Biochemist: The target is a DUF4250 domain-containing protein from Clostridioides difficile: MDRYTFDNLPIKEQIQYINNKLLEGNTLTNTCKDIGIGRTTIRNRFKQHGYEFNPTKKLYISIIEVVELESSSKVVRATLAMTIL

The starting antibody Fv, numbered sequentially along each chain, is: VH: EVQLQESGPSLVKPSQTLSLTCSVTGDSVTSGMWSWIRKFPGNKLEYMGYIDWDGDTRYHPSLKSRISITRDTSKNQYYLQLNSVTTEDTATYYCARGSMEYWGQGTSVTVSS VL: DIVLTQSPATLSVTPGDSVSLSCRASQSVSQYLHWYQQKSHESPRLLIKYATTLMSGIPSRFSGSGSGTDFTLSINSVETEDFGMYFCQQLAKFPGTFGGGTKLEIK

Structural biologist: All structures and binding changes here come from computational prediction, not laboratory measurement.

Biochemist: What happens with valine in place of heavy Tyr50 and lysine in place of heavy Trp53?

Structural biologist: Predicted affinity decreases sharply. Heavy Tyr50 originally rests against target Tyr4, and heavy Trp53 against target Asp7 and Arg45. The mutant cannot be placed reliably, perhaps because both aromatic surfaces are gone.

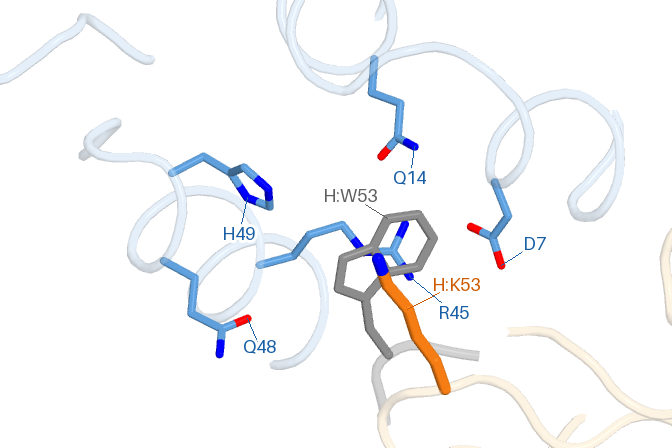
Lysine (orange) in place of heavy Trp53 (gray), with target residues including Asp7 and Arg45 (blue). Each close-up shows one of several predicted models, with close polar atoms joined by dashes; the text goes by what most predictions agree on, which may be fewer bonds.

Biochemist: And glycine in place of heavy Ser31, with valine in place of heavy Trp34?

Structural biologist: This mutant comes out far ahead in the prediction and becomes the working design. Heavy Ser31 only grazes target Gln48 and His49, and neither new residue makes steady target contact. The benefit may be indirect: heavy Tyr50 gains a hydrogen bond to target Asp7, and heavy Trp53 gains one to that residue's backbone.

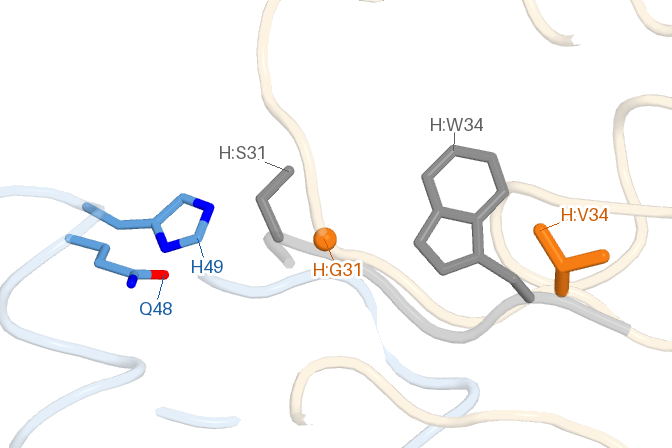
Glycine and valine in place of heavy Ser31 and Trp34, with target Gln48 and His49.

Biochemist: What about tyrosine in place of heavy Asp52 and glycine in place of light Ala92?

Structural biologist: Predicted affinity holds level, so neither is kept. The tyrosine trades a salt bridge with target Arg3 for packing against target Asp7 and Arg45 and a hydrogen bond to target Gln14. Heavy Asp56 takes over the bridge, possibly compensating. Light Gly92 retains the backbone hydrogen bond to target Thr5.

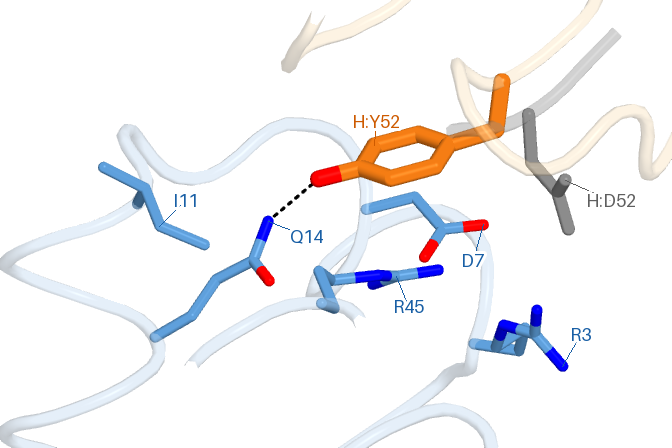
Tyrosine in place of heavy Asp52, with target Arg3, Asp7, Gln14 and Arg45.

Biochemist: Glycine in place of heavy Asp54, and leucine in place of heavy Ser99?

Structural biologist: That pair falls far behind in the prediction, with no dependable binding geometry. In the working design, heavy Asp54 forms a salt bridge with target Arg45, and heavy Ser99 hydrogen-bonds to the backbone of target Asn8. Neither replacement offers the polar side chain those contacts require.

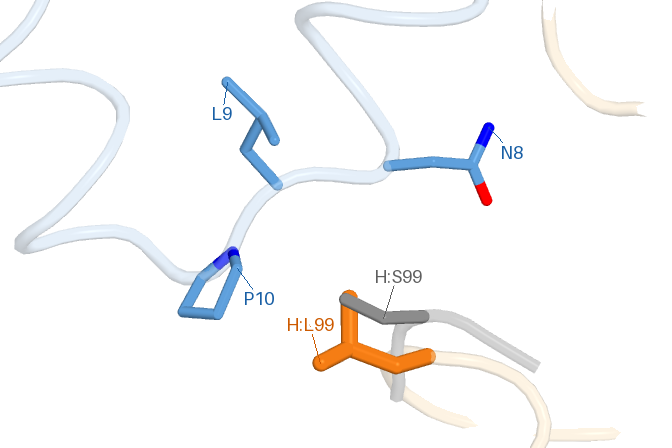
Leucine in place of heavy Ser99, with target Asn8, Leu9 and Pro10.

Biochemist: How do alanine in place of heavy Val29 and tyrosine in place of light Phe94 fare?

Structural biologist: Predicted affinity decreases. The alanine loses a faint contact with target His49. Either ring at light position 94 lies against target Tyr4, but light Gln89 loses its hydrogen bond to that residue, which may outweigh a new salt bridge between light Lys49 and target Glu13.

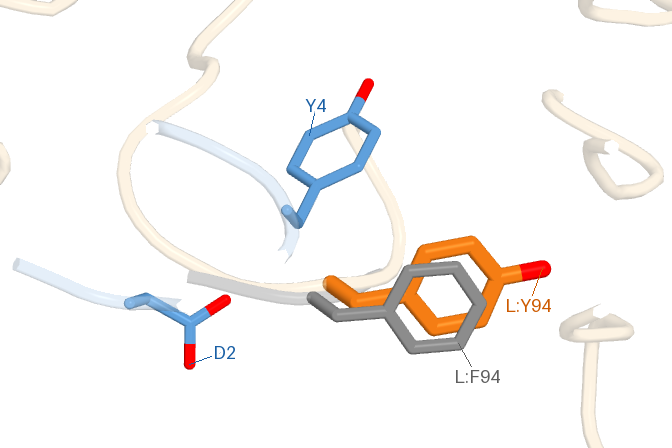
Tyrosine in place of light Phe94, with target Asp2 and Tyr4.

Biochemist: And methionine in place of heavy Tyr50, with isoleucine in place of light Gly96?

Structural biologist: Predicted affinity decreases steeply, and the mutant's placement is uncertain. Methionine lacks the ring that meets target Tyr4 and the hydroxyl that can bond to target Asp7. Light Gly96 sits just within reach of target Tyr4, so isoleucine might crowd it.

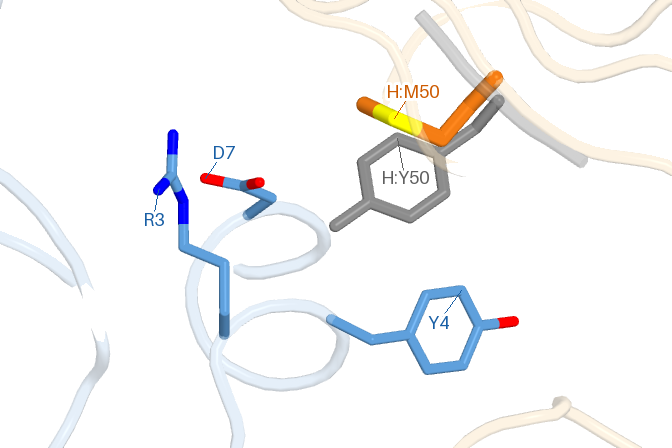
Methionine in place of heavy Tyr50, overlaid on the earlier pose, with target Tyr4 and Asp7.

Biochemist: What of asparagine in place of heavy Asp52 and phenylalanine in place of heavy Arg58?

Structural biologist: The prediction is essentially unchanged, and the working design stays. Asparagine removes a negative charge beside target Asp7 but gives up the salt bridge to target Arg3. That arginine instead pairs with heavy Asp56 and lies against the new phenylalanine, so gains and losses may cancel.

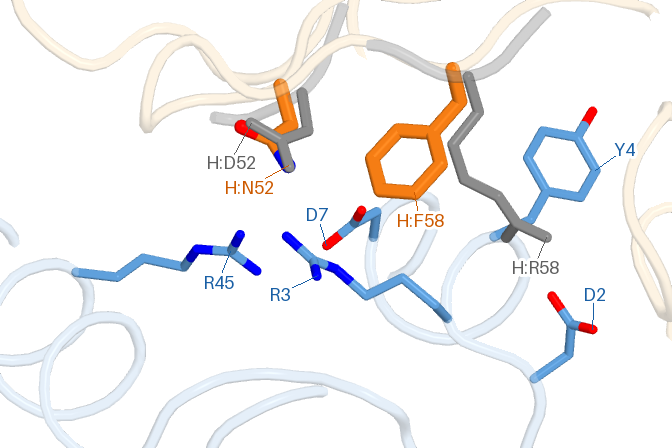
Asparagine and phenylalanine in place of heavy Asp52 and Arg58, with target Arg3 and Asp7.

Biochemist: Phenylalanine in place of heavy Tyr50, with threonine in place of heavy Arg58?

Structural biologist: This mutant comes out far behind in the prediction, without a trustworthy pose. Heavy Arg58 only brushes the target in the working design, so I suspect the missing hydroxyl: phenylalanine cannot hydrogen-bond to target Asp7.

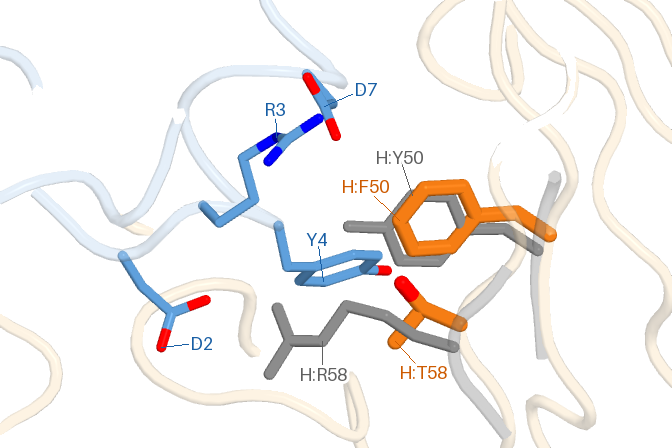
Phenylalanine and threonine in place of heavy Tyr50 and Arg58, overlaid on the earlier pose, with target Arg3, Tyr4 and Asp7.

Biochemist: Suppose phenylalanine in place of heavy Tyr50 comes with glycine in place of heavy Ser99?

Structural biologist: Again predicted affinity decreases greatly, and no reliable complex emerges. That strengthens the case for the tyrosine hydroxyl, although glycine also removes the serine side chain that reaches target Asn8.

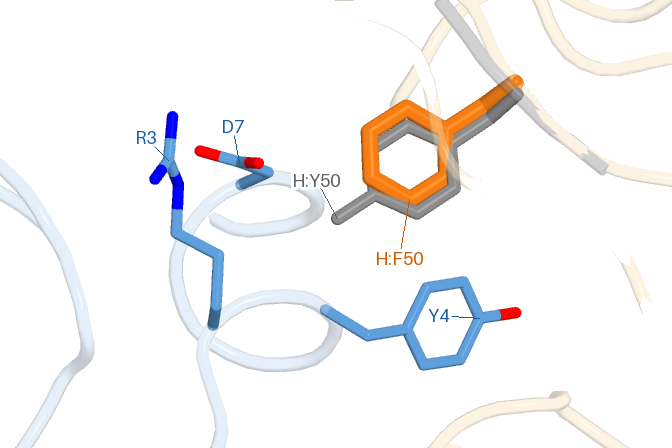
Phenylalanine in place of heavy Tyr50, overlaid on the earlier pose, with target Tyr4 and Asp7.

Biochemist: What about glutamate in place of heavy Trp53 and phenylalanine in place of light Leu91?

Structural biologist: Predicted affinity increases, and both join the working design. Glutamate gives up tryptophan's hydrogen bond to the target Asp7 backbone but makes one to target His49. Phenylalanine keeps leucine's contacts with target Tyr4 and Asn8, and its broader surface also covers target Thr5. New salt bridges, heavy Asp52 to target Arg45 and heavy Asp56 to target Arg3, may contribute.

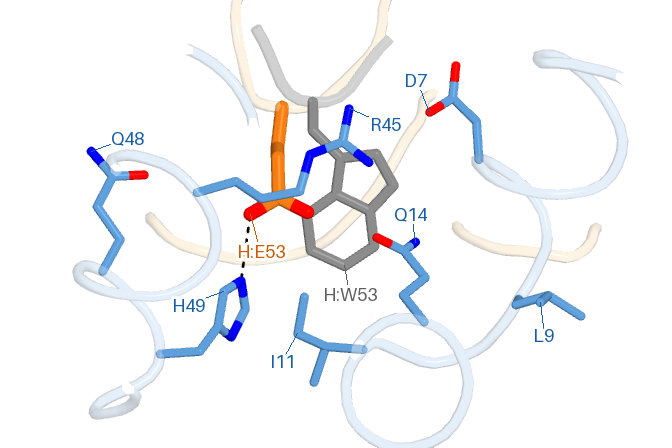
Glutamate in place of heavy Trp53, with target Asp7, Arg45 and His49.

Biochemist: And asparagine in place of heavy Gly31, with leucine back in place of light Phe91?

Structural biologist: The prediction puts it far behind. Asparagine bonds to the backbone of target Asp7, but leucine loses the packing against target Thr5, and heavy Glu53 lets go of target His49. This suggests the ring matters, without isolating it.

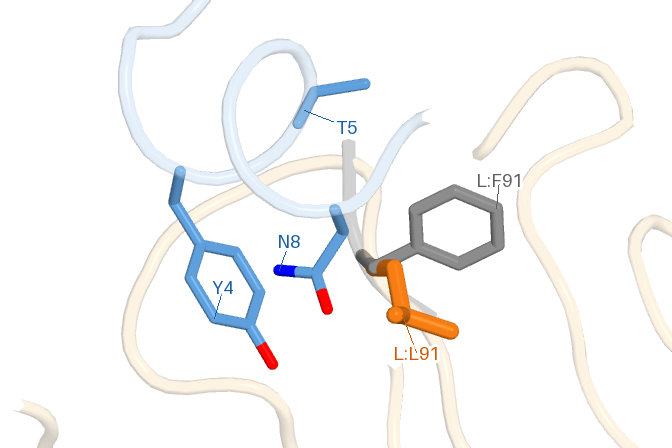
Leucine in place of light Phe91, with target Tyr4, Thr5 and Asn8.

Biochemist: Glycine in place of heavy Thr30, alongside asparagine in place of heavy Gly31?

Structural biologist: Predicted affinity decreases. Asparagine again reaches the target Asp7 backbone, but heavy position 30 loses its backbone hydrogen bond to target His49, possibly because the loop shifts.

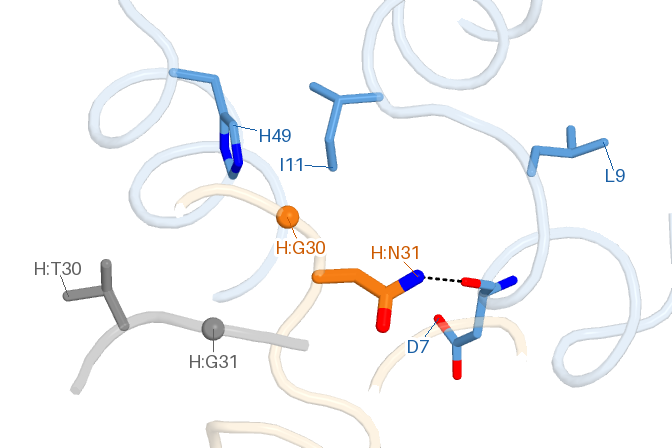
Glycine and asparagine in place of heavy Thr30 and Gly31, with target Asp7 and His49 and the old binder overlaid on the new pose.

Biochemist: How about tyrosine in place of heavy Asp52 and glycine in place of light Phe94?

Structural biologist: There is a large decrease in predicted affinity. Glycine removes a ring from beside target Tyr4. Tyrosine forfeits the aspartate's salt bridges to target Arg3 and Arg45, and heavy Tyr50 loses its bond to target Asp7. Since an earlier mutant tolerates heavy Tyr52, the missing ring seems the likelier cause.

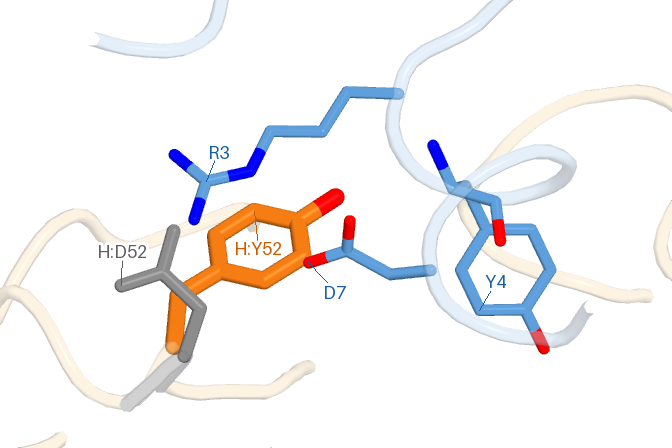
Tyrosine in place of heavy Asp52, with target Arg3, Tyr4 and Asp7 and the old binder overlaid on the new pose.

Biochemist: Glutamate in place of heavy Tyr50, and serine in place of light Ala92?

Structural biologist: This comes out far behind in the prediction, with no convincing placement. Glutamate removes the ring against target Tyr4 and could repel target Asp7. Light Ala92 bonds to target Thr5 through its backbone, which serine could in principle preserve.

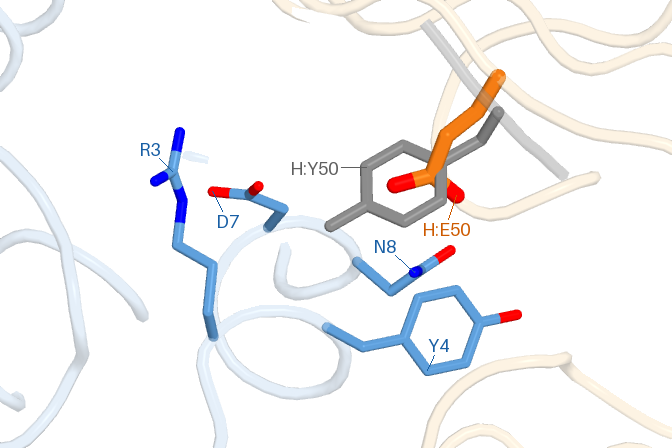
Glutamate in place of heavy Tyr50, with target Tyr4 and Asp7.

Biochemist: What happens with threonine in place of heavy Asp52 and phenylalanine in place of light Tyr32?

Structural biologist: The mutant comes out ahead in the prediction and becomes the working design. Threonine surrenders the aspartate's salt bridges but sits against target Asp7, plausibly relieving repulsion. The earlier asparagine mutant is level, though, so removing charge may not suffice. Phenylalanine preserves the contact with target Thr5, while light Tyr50 gains a hydrogen bond to target Glu13.

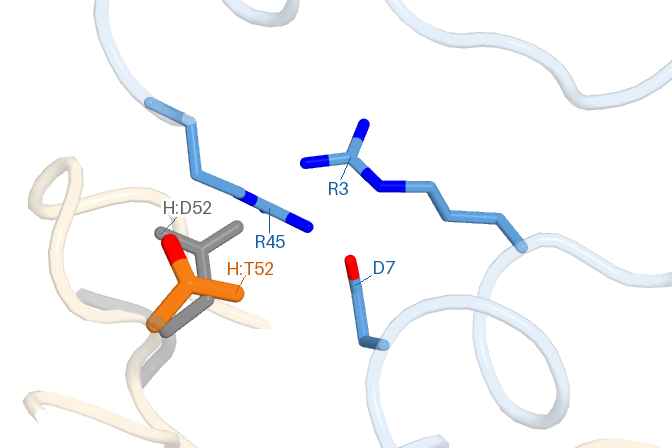
Threonine in place of heavy Asp52, with target Arg3, Asp7 and Arg45.

Biochemist: And lysine in place of heavy Thr30, with asparagine in place of heavy Gly31?

Structural biologist: Predicted affinity stays about the same, so neither is adopted. The backbone bond from heavy position 30 moves from target His49 to target Ile11, and asparagine bonds to the backbones of target Asp7, Asn8 and Leu9. The contacts don't explain why this brings no gain.

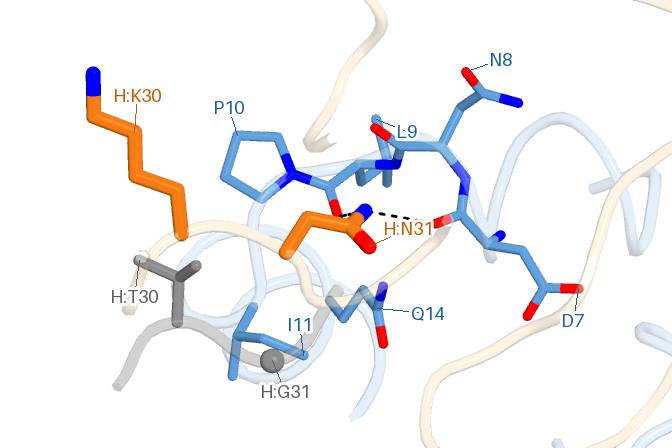
Lysine and asparagine in place of heavy Thr30 and Gly31, with target Asp7 through Ile11 and the old binder overlaid on the new pose.

Biochemist: Which design is best overall?

Structural biologist: The one carrying heavy Gly31, Val34, Thr52 and Glu53 with light Phe32 and Phe91, whose confidently modelled interface puts it far ahead of the start: VH: EVQLQESGPSLVKPSQTLSLTCSVTGDSVTGGMVSWIRKFPGNKLEYMGYITEDGDTRYHPSLKSRISITRDTSKNQYYLQLNSVTTEDTATYYCARGSMEYWGQGTSVTVSS VL: DIVLTQSPATLSVTPGDSVSLSCRASQSVSQFLHWYQQKSHESPRLLIKYATTLMSGIPSRFSGSGSGTDFTLSINSVETEDFGMYFCQQFAKFPGTFGGGTKLEIK

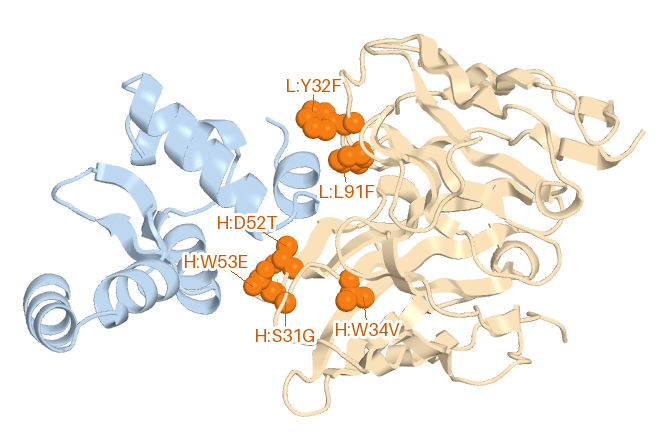
The final complex, with the target pale blue, the binder pale orange and changed side chains as orange spheres.

Biochemist: So what does this target want from a binder?

Structural biologist: The predictions favor aromatic rings around target Tyr4, from heavy Tyr47 and Tyr50 and light Phe91 and Phe94, with heavy Tyr50 also hydrogen-bonding to target Asp7. Target Thr5 takes packing from light Phe32 and backbone bonds from light positions 91 and 92, while small, polar heavy Ser99 suits target Asn8. Acidic heavy Glu53, Asp54 and Asp56 meet target His49, Arg45 and Arg3 respectively, and neutral heavy Thr52 fits beside target Asp7. Smaller residues at heavy positions 31 and 34 appear to help indirectly.

The predictions disfavor replacing heavy Tyr50, even with phenylalanine, shrinking light Phe91 or Phe94, and stripping the polar groups from heavy Asp54 and Ser99. Because the substitutions come in pairs, each individual preference remains an inference.